Side-chain chemistry of a minibinder against a probable glycine cleavage system H protein

A protein surface that mixes acidic and nonpolar side chains poses an awkward problem: a binder must cover the greasy parts without leaving charged or polar groups stripped of water and unpaired. The target here, the probable glycine cleavage system H protein of Candidatus Methanomassiliicoccus intestinalis, is rich in both kinds of residue. Every structure and every effect on binding described below is predicted by computation, and none is measured.

Target sequence: MADGNEVRDDRYYSKTHEWILIEGDTAKIGMTDYAQEQMSELVYAELPAVGKKYQQGDLFGQVESIKTVAAVNCPADCEVMEINSEIMNDPLIINQSPYDKGWFAVVKIDKPDLSNLLNPEEYRKHIGL

Starting binder: PSLERFEMFFRRLRAMIEAVRNSEELSEEEKERRLENLRKRRDRVRRYLEEWLEEQAAAGENQ

Predicted starting complex, target first:
């Protein structure tokens, strides 16, 4: 059963549980399986603004469950090209499919600073796997 | 959770439902799809509130 332990091998991770899947000069950003499990069922998501530029570490969005609120921090300098309006319509998608359907944004990147990000093995260690 | 957080979620859901109803950009089919999802979410939050209130009442009855 899913227990918040899935880590994909094709992307980088932040210590605050965001993932970034880099595909050339664009990337997708979302939150990890671990983070959604810690939150329980989500009832609200706030996404970044299309066309806005963010720096690594900036507040990028937020998610809320009945019990708590979590910031989504920007994992790399970027400009938002597209947001996933489906998760604003149905935040449970993040719980059900954090790495596939539950992406937050497609962003444009230029020479991202990966030194503050974790590869999949480092992220597994970070969450105690 | 708290009653204040539940009230906040219900207030947000009402506002989002009204925004979808009043949209001039969404097709009628897209409005219905979004409204259905919002109403389901409202019903789910309502069930969470009811369960939480029952838990609070039961905890208060224990000596």

The starting design is a helical minibinder of 63 residues whose position on the target cannot be predicted with confidence. Each mutant is made from the best design so far and compared with it.

1. Y48->F, in the binder's second helix, leaves predicted binding about the same. The substitution removes a hydroxyl and keeps the aromatic ring. Neither version docks convincingly, so the tie says little about what the hydroxyl might do in a settled interface. The starting design is kept.

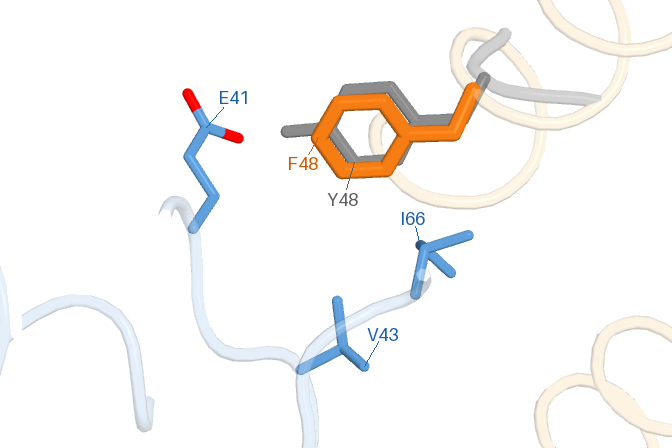
Y48->F near target E41, V43 and I66, with the old side chain in gray, the new one in orange and target residues in blue. Throughout, dashed lines are the polar contacts of just the one model drawn; the discussion ignores those that don't recur across predictions.

2. K40->R, also in the second helix, makes no appreciable difference to predicted affinity. One long, positive side chain replaces another, and the arginine finds no consistent partner on the target. The lysine stays.

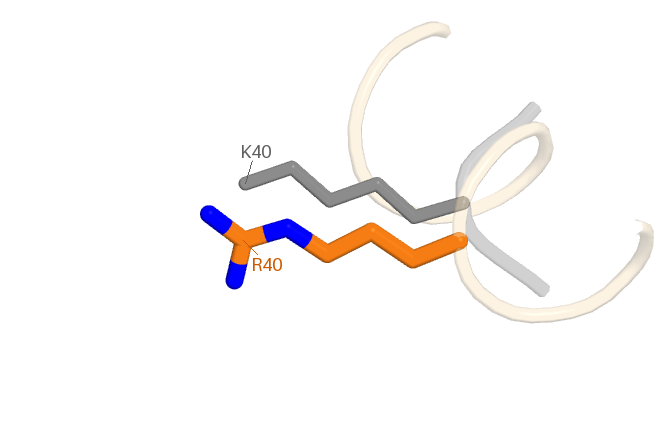
K40->R, with no target residue near enough to be drawn.

3. R41->E is predicted to weaken binding. It reverses a charge in the second helix, and the binder's placement is uncertain both before and after. An added carboxylate could be unwelcome near an acidic target, but there are no dependable contacts to confirm that. The substitution is dropped.

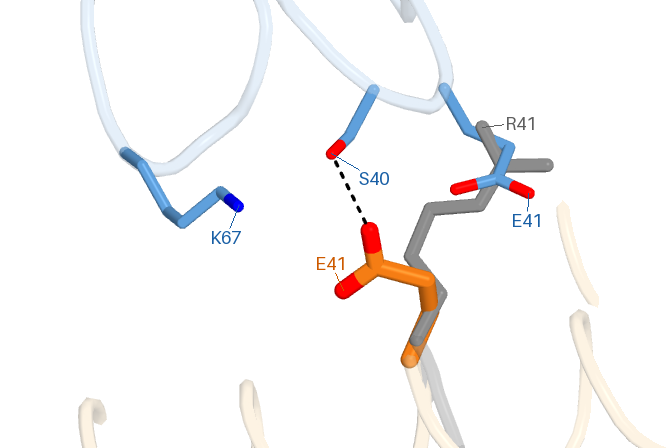
R41->E near target S40, E41 and K67, with the old binder overlaid on the new pose.

4. R5->S, in the first helix, gives a predicted loss. Serine gives up the reach and charge of arginine, and it is also less inclined to form a helix. With neither design reliably placed, these remain possible causes only, and R5 is retained.

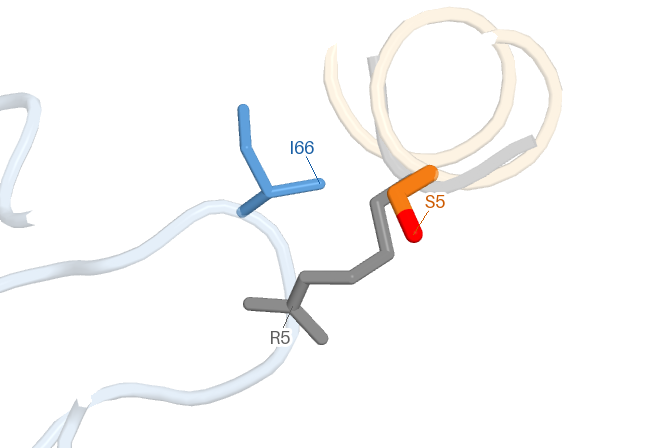
R5->S near target I66, with the old binder overlaid on the new pose.

5. R41->N produces a large predicted gain. The binder now has a defined position, in which N41 hydrogen-bonds to the backbone of target V43, a strand residue. A short, neutral amide is well suited to pairing with a main-chain group at close range. Since glutamate also removes the arginine and fares worse, the benefit probably comes from the fit of asparagine itself. This mutant becomes the best design so far.

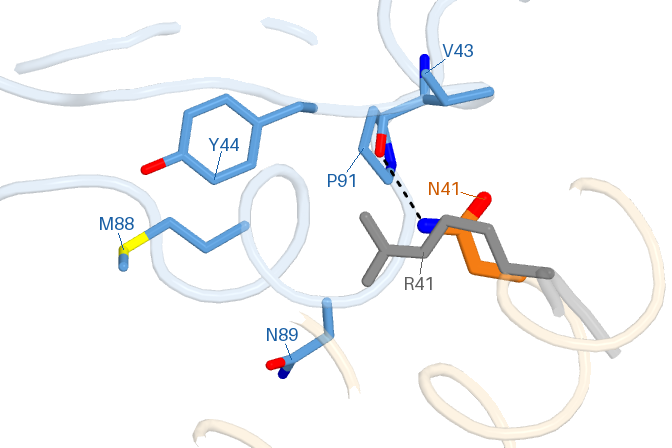
R41->N among target V43, Y44, M88, N89 and P91.

6. V45->L scores below the N41 design. Both side chains rest against target V43 from the second helix, so the extra carbon brings no new partner. Elsewhere, binder R44 loses its hydrogen bond to the backbone of target L42 and forms a salt bridge with target D90, while binder N37 gains a hydrogen bond to target E86. The longer leucine may nudge the helix out of a better fit, and valine is kept.

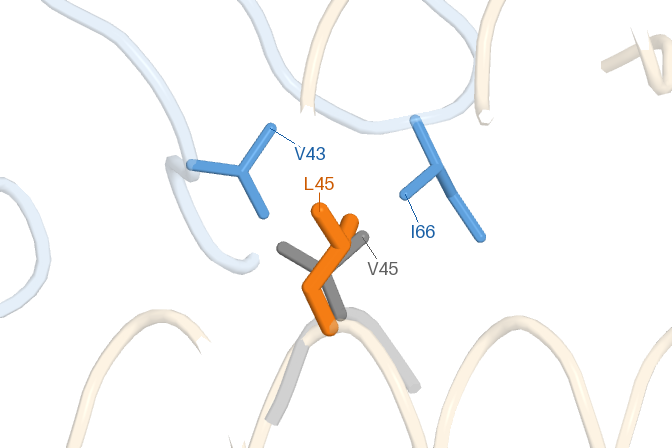
V45->L beside target V43 and I66.

7. With R12->K, in the first helix, predicted affinity falls sharply. Like the arginine, the lysine lies against target Y44 and forms a salt bridge with target E64. The differences appear nearby: binder R5 loses its own salt bridge to E64, and binder F9 comes away from Y44 and E64, although binder M16 now reaches target M88. Arginine's flat guanidinium group may organize this cluster in a way that lysine's amine cannot. R12 stays.

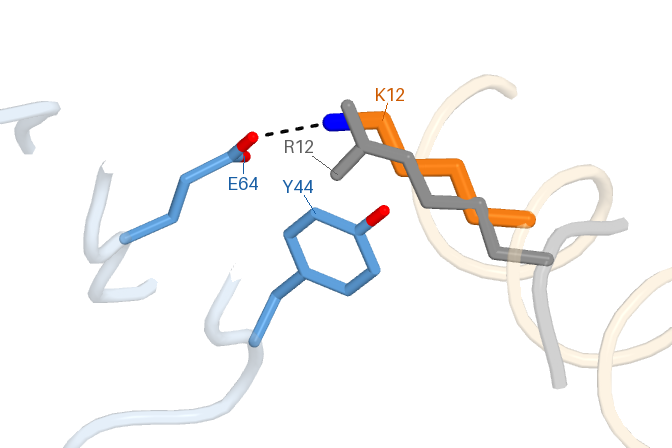
R12->K beside target Y44 and E64.

8. F6->H is predicted to bind far more weakly. In the first helix, F6 covers I66 in a target loop, whereas with histidine the whole binder loses its well-defined placement. A smaller, more polar ring is probably a poor partner for an isoleucine side chain. The phenylalanine is retained.

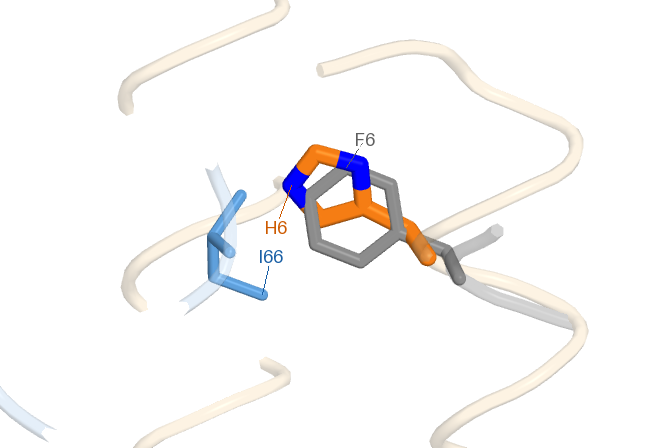
F6->H beside target I66.

9. R33->E brings a large predicted loss. From the second helix, R33 forms a salt bridge with E86 in a target helix, and the substitution puts a negative charge next to that same carboxylate. Turning attraction into repulsion is the likely cause. Binder F9 also loses contact with target Y44, and a new salt bridge from binder R44 to target E41 does not make up the difference. R33 is kept.

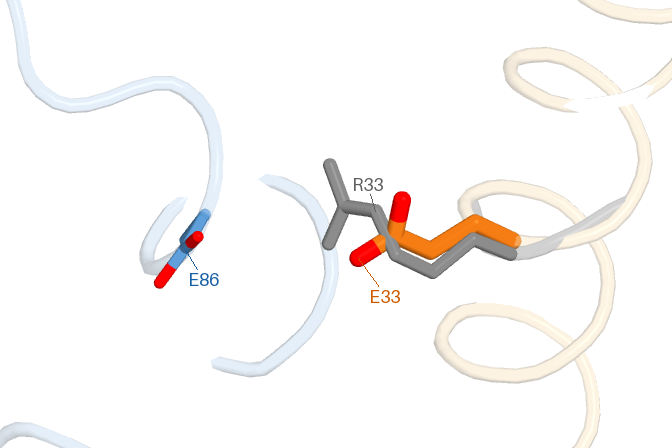
R33->E near target E86.

10. R44->W is predicted to weaken binding severely. This second-helix arginine hydrogen-bonds to the backbone of target L42 and lies against target L92, while the tryptophan mutant has no reliable docking position. Tryptophan offers plenty of nonpolar surface, but its rigid rings probably cannot reproduce a flexible chain with a hydrogen-bonding tip. The arginine remains.

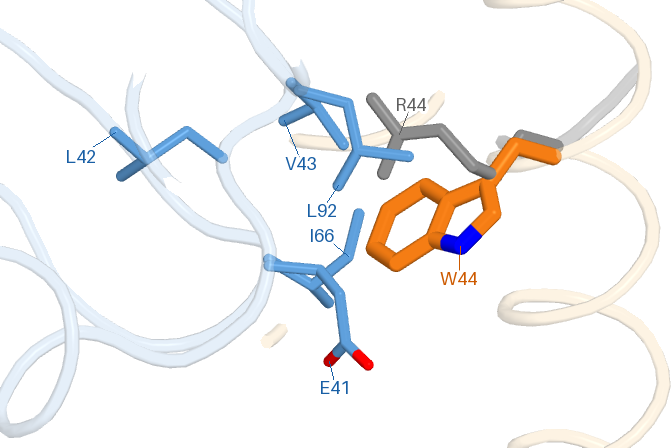
R44->W near target E41, L42, V43, I66 and L92, with the mutant overlaid on the earlier design's pose.

11. L38->I is predicted to strengthen binding. Both isomers sit against N89 in a target helix, so the visible changes lie around this second-helix position. Binder N41 gains contact with target P91, and binder R44 forms a salt bridge with target E41. Meanwhile binder R34 draws back from N89, and binder N37 from N89 and target D90. Branching closer to the backbone may let the helix settle at a more favorable angle. The best design so far now carries L38->I + R41->N.

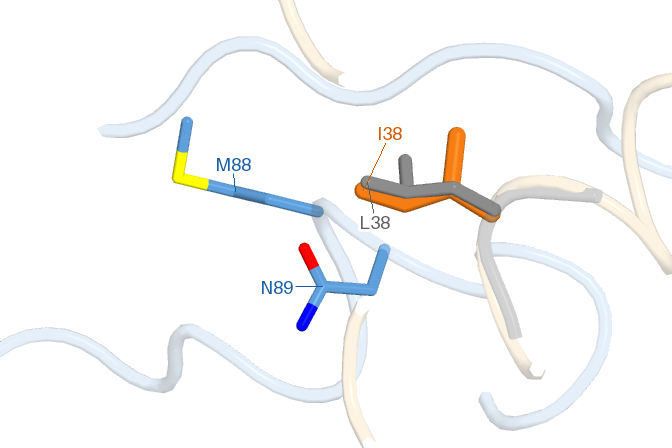
L38->I beside target M88 and N89.

12. F9->Y lowers predicted affinity. F9 projects from the first helix onto target V43, Y44, E64 and I66. Tyrosine keeps all of these contacts and adds hydrogen bonds to E64 and to the backbone of target S65, so the contacts alone do not explain the loss. The new bonds may fail to repay the cost of taking the hydroxyl out of water. F9 is kept.

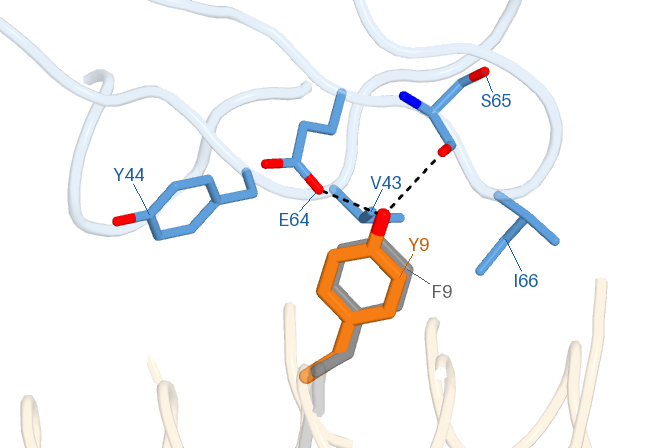
F9->Y among target V43, Y44, E64, S65 and I66.

13. I38->H scores far below the best design so far. Where isoleucine sits against target N89, histidine only grazes M88 and N89. Binder N37 regains contact with N89, but on the other helix R5 loses its salt bridge with target E64, and F9 leaves target Y44 and E64. A flat, polar ring seems to seat the binder less well than an aliphatic side chain, with effects across the interface. Isoleucine stays.

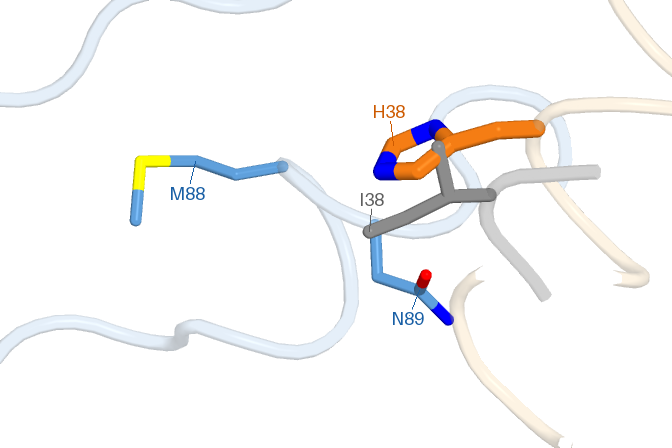
I38->H beside target M88 and N89.

14. N37->R leaves predicted affinity essentially unchanged. The asparagine, in the second helix, only brushes target E86, N89 and D90. Arginine forms salt bridges with E86 and D90 and lies against N89 and D90. However, binder N41 loses contact with target P91 and binder R44 loses its salt bridge with target E41, the same interactions that arrived with L38->I. The gains and losses may simply cancel, and the substitution is not carried forward.

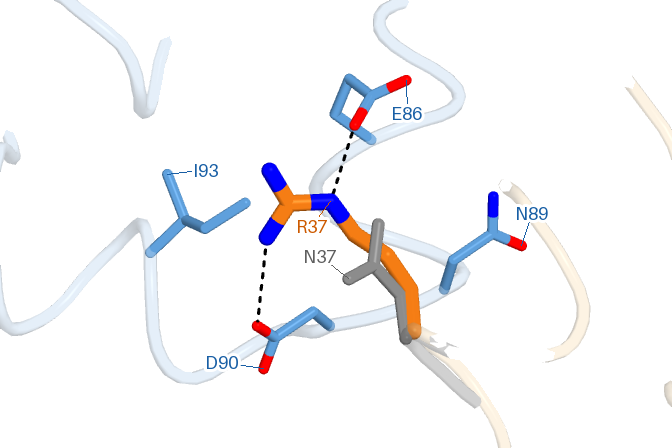
N37->R near target E86, N89, D90 and I93.

15. F9->L gives a predicted loss. Leucine still touches target V43, but it lacks the phenyl ring's contacts with target Y44, E64 and I66. Taken with the tyrosine result, this suggests that the position needs the breadth of an aromatic ring without a polar tip. Phenylalanine is again retained.

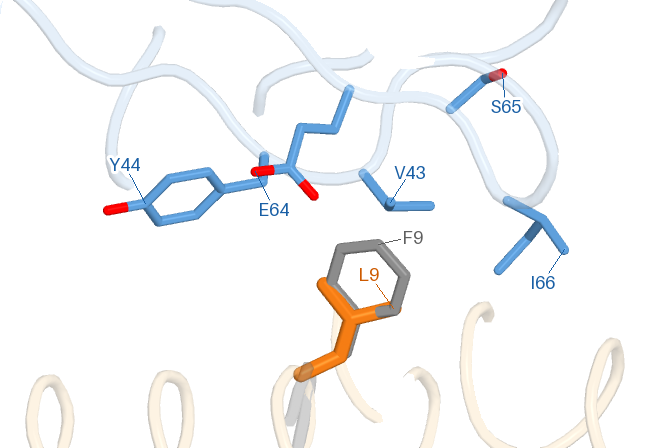
F9->L among target V43, Y44, E64, S65 and I66.

16. N41->H causes a steep fall in predicted affinity. Asparagine bonds to the backbone of target V43 and rests on target P91, whereas the histidine mutant cannot be placed with confidence. Histidine can form hydrogen bonds too, but its ring is bulkier and presents them in a different geometry. The results with arginine, glutamate and histidine all fit a tight spot that suits a small amide. N41 stays.

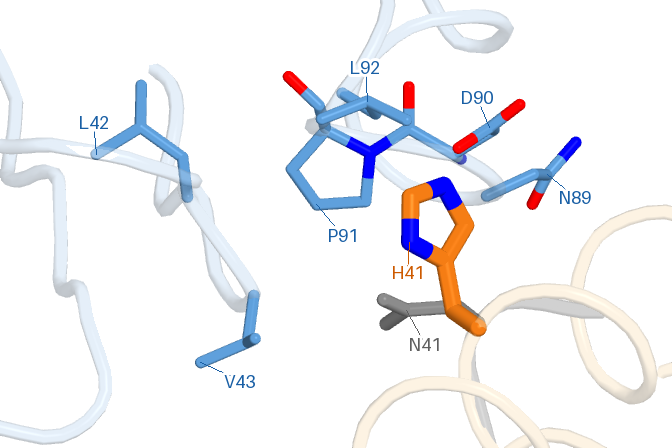
N41->H among target L42, V43, N89, D90, P91 and L92, with the mutant overlaid on the earlier design's pose.

17. R12->M is predicted to bind much more weakly. Methionine preserves the contact with target Y44 but has no charge to pair with target E64. Since lysine keeps that salt bridge and also fares badly, the position appears to need both the charge and the shape of arginine. R12 is kept.

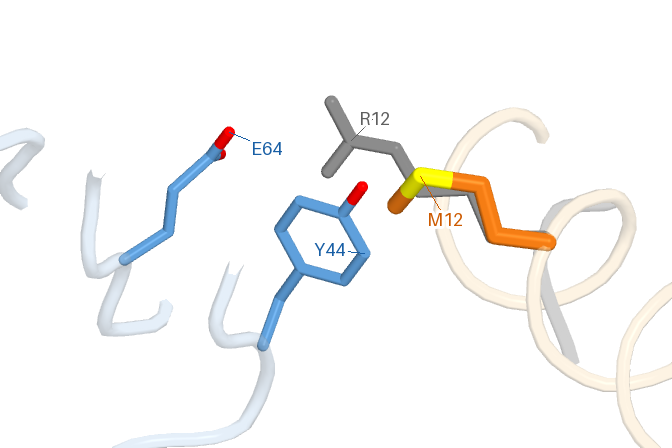
R12->M beside target Y44 and E64.

18. Y48->N scores below the best design so far. The tyrosine hydrogen-bonds to target E41 and lies across target E41, V43 and I66. Asparagine keeps only the I66 contact, probably because it is too short to span the patch, and a new salt bridge from binder R44 to target D90 does not compensate. The earlier tie with phenylalanine came before the binder had a settled position, so the separate value of the hydroxyl remains unknown. Y48 stays.

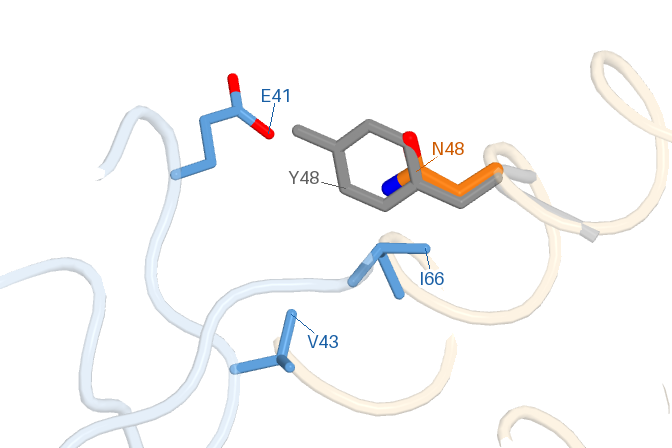
Y48->N near target E41, V43 and I66.

The best design overall is L38->I + R41->N. It scores far above the starting design, and its interface is predicted with confidence.

Final binder: PSLERFEMFFRRLRAMIEAVRNSEELSEEEKERRLENIRKNRDRVRRYLEEWLEEQAAAGENQ

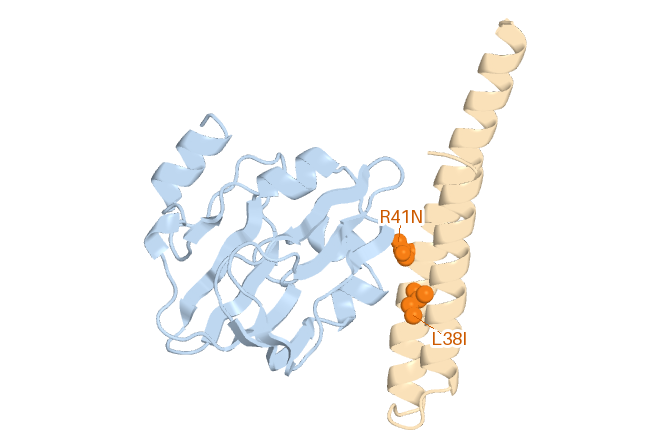
The final complex, with the target in pale blue, the binder in pale orange and the side chains that differ from the start as orange spheres.

The predictions favor a binder that covers target V43, Y44 and I66 with closely fitted nonpolar surface. Phenylalanine serves at binder positions 6 and 9, the compact valine at 45 and the long aromatic side chain of tyrosine at 48. They also favor a small neutral amide at position 41, which pairs with the backbone of target V43 and brings the largest predicted gain. Nearby, isoleucine at 38 fits against target N89 better than leucine or histidine.

Around this core, the predictions favor arginines facing the target's carboxylates. Binder R12 and R5 pair with E64, R33 with E86, and R44 with E41. Binder R5 also bonds to the backbone of target S65 and I66, and R44 to that of target L42. Binder P1 contacts target I66 and K67, and binder E30 still sits close to the like-charged target E86, but neither position is tested.

The changes to avoid, on these predictions, are histidine at 6, 38 or 41, extra bulk at 44 or 45, smaller side chains at 9 or 48, lysine or methionine at 12, and an acid at 33. Extra polar contacts need to be judged with the whole interface in view: tyrosine at 9 adds hydrogen bonds and arginine at 37 adds salt bridges, yet neither raises predicted affinity.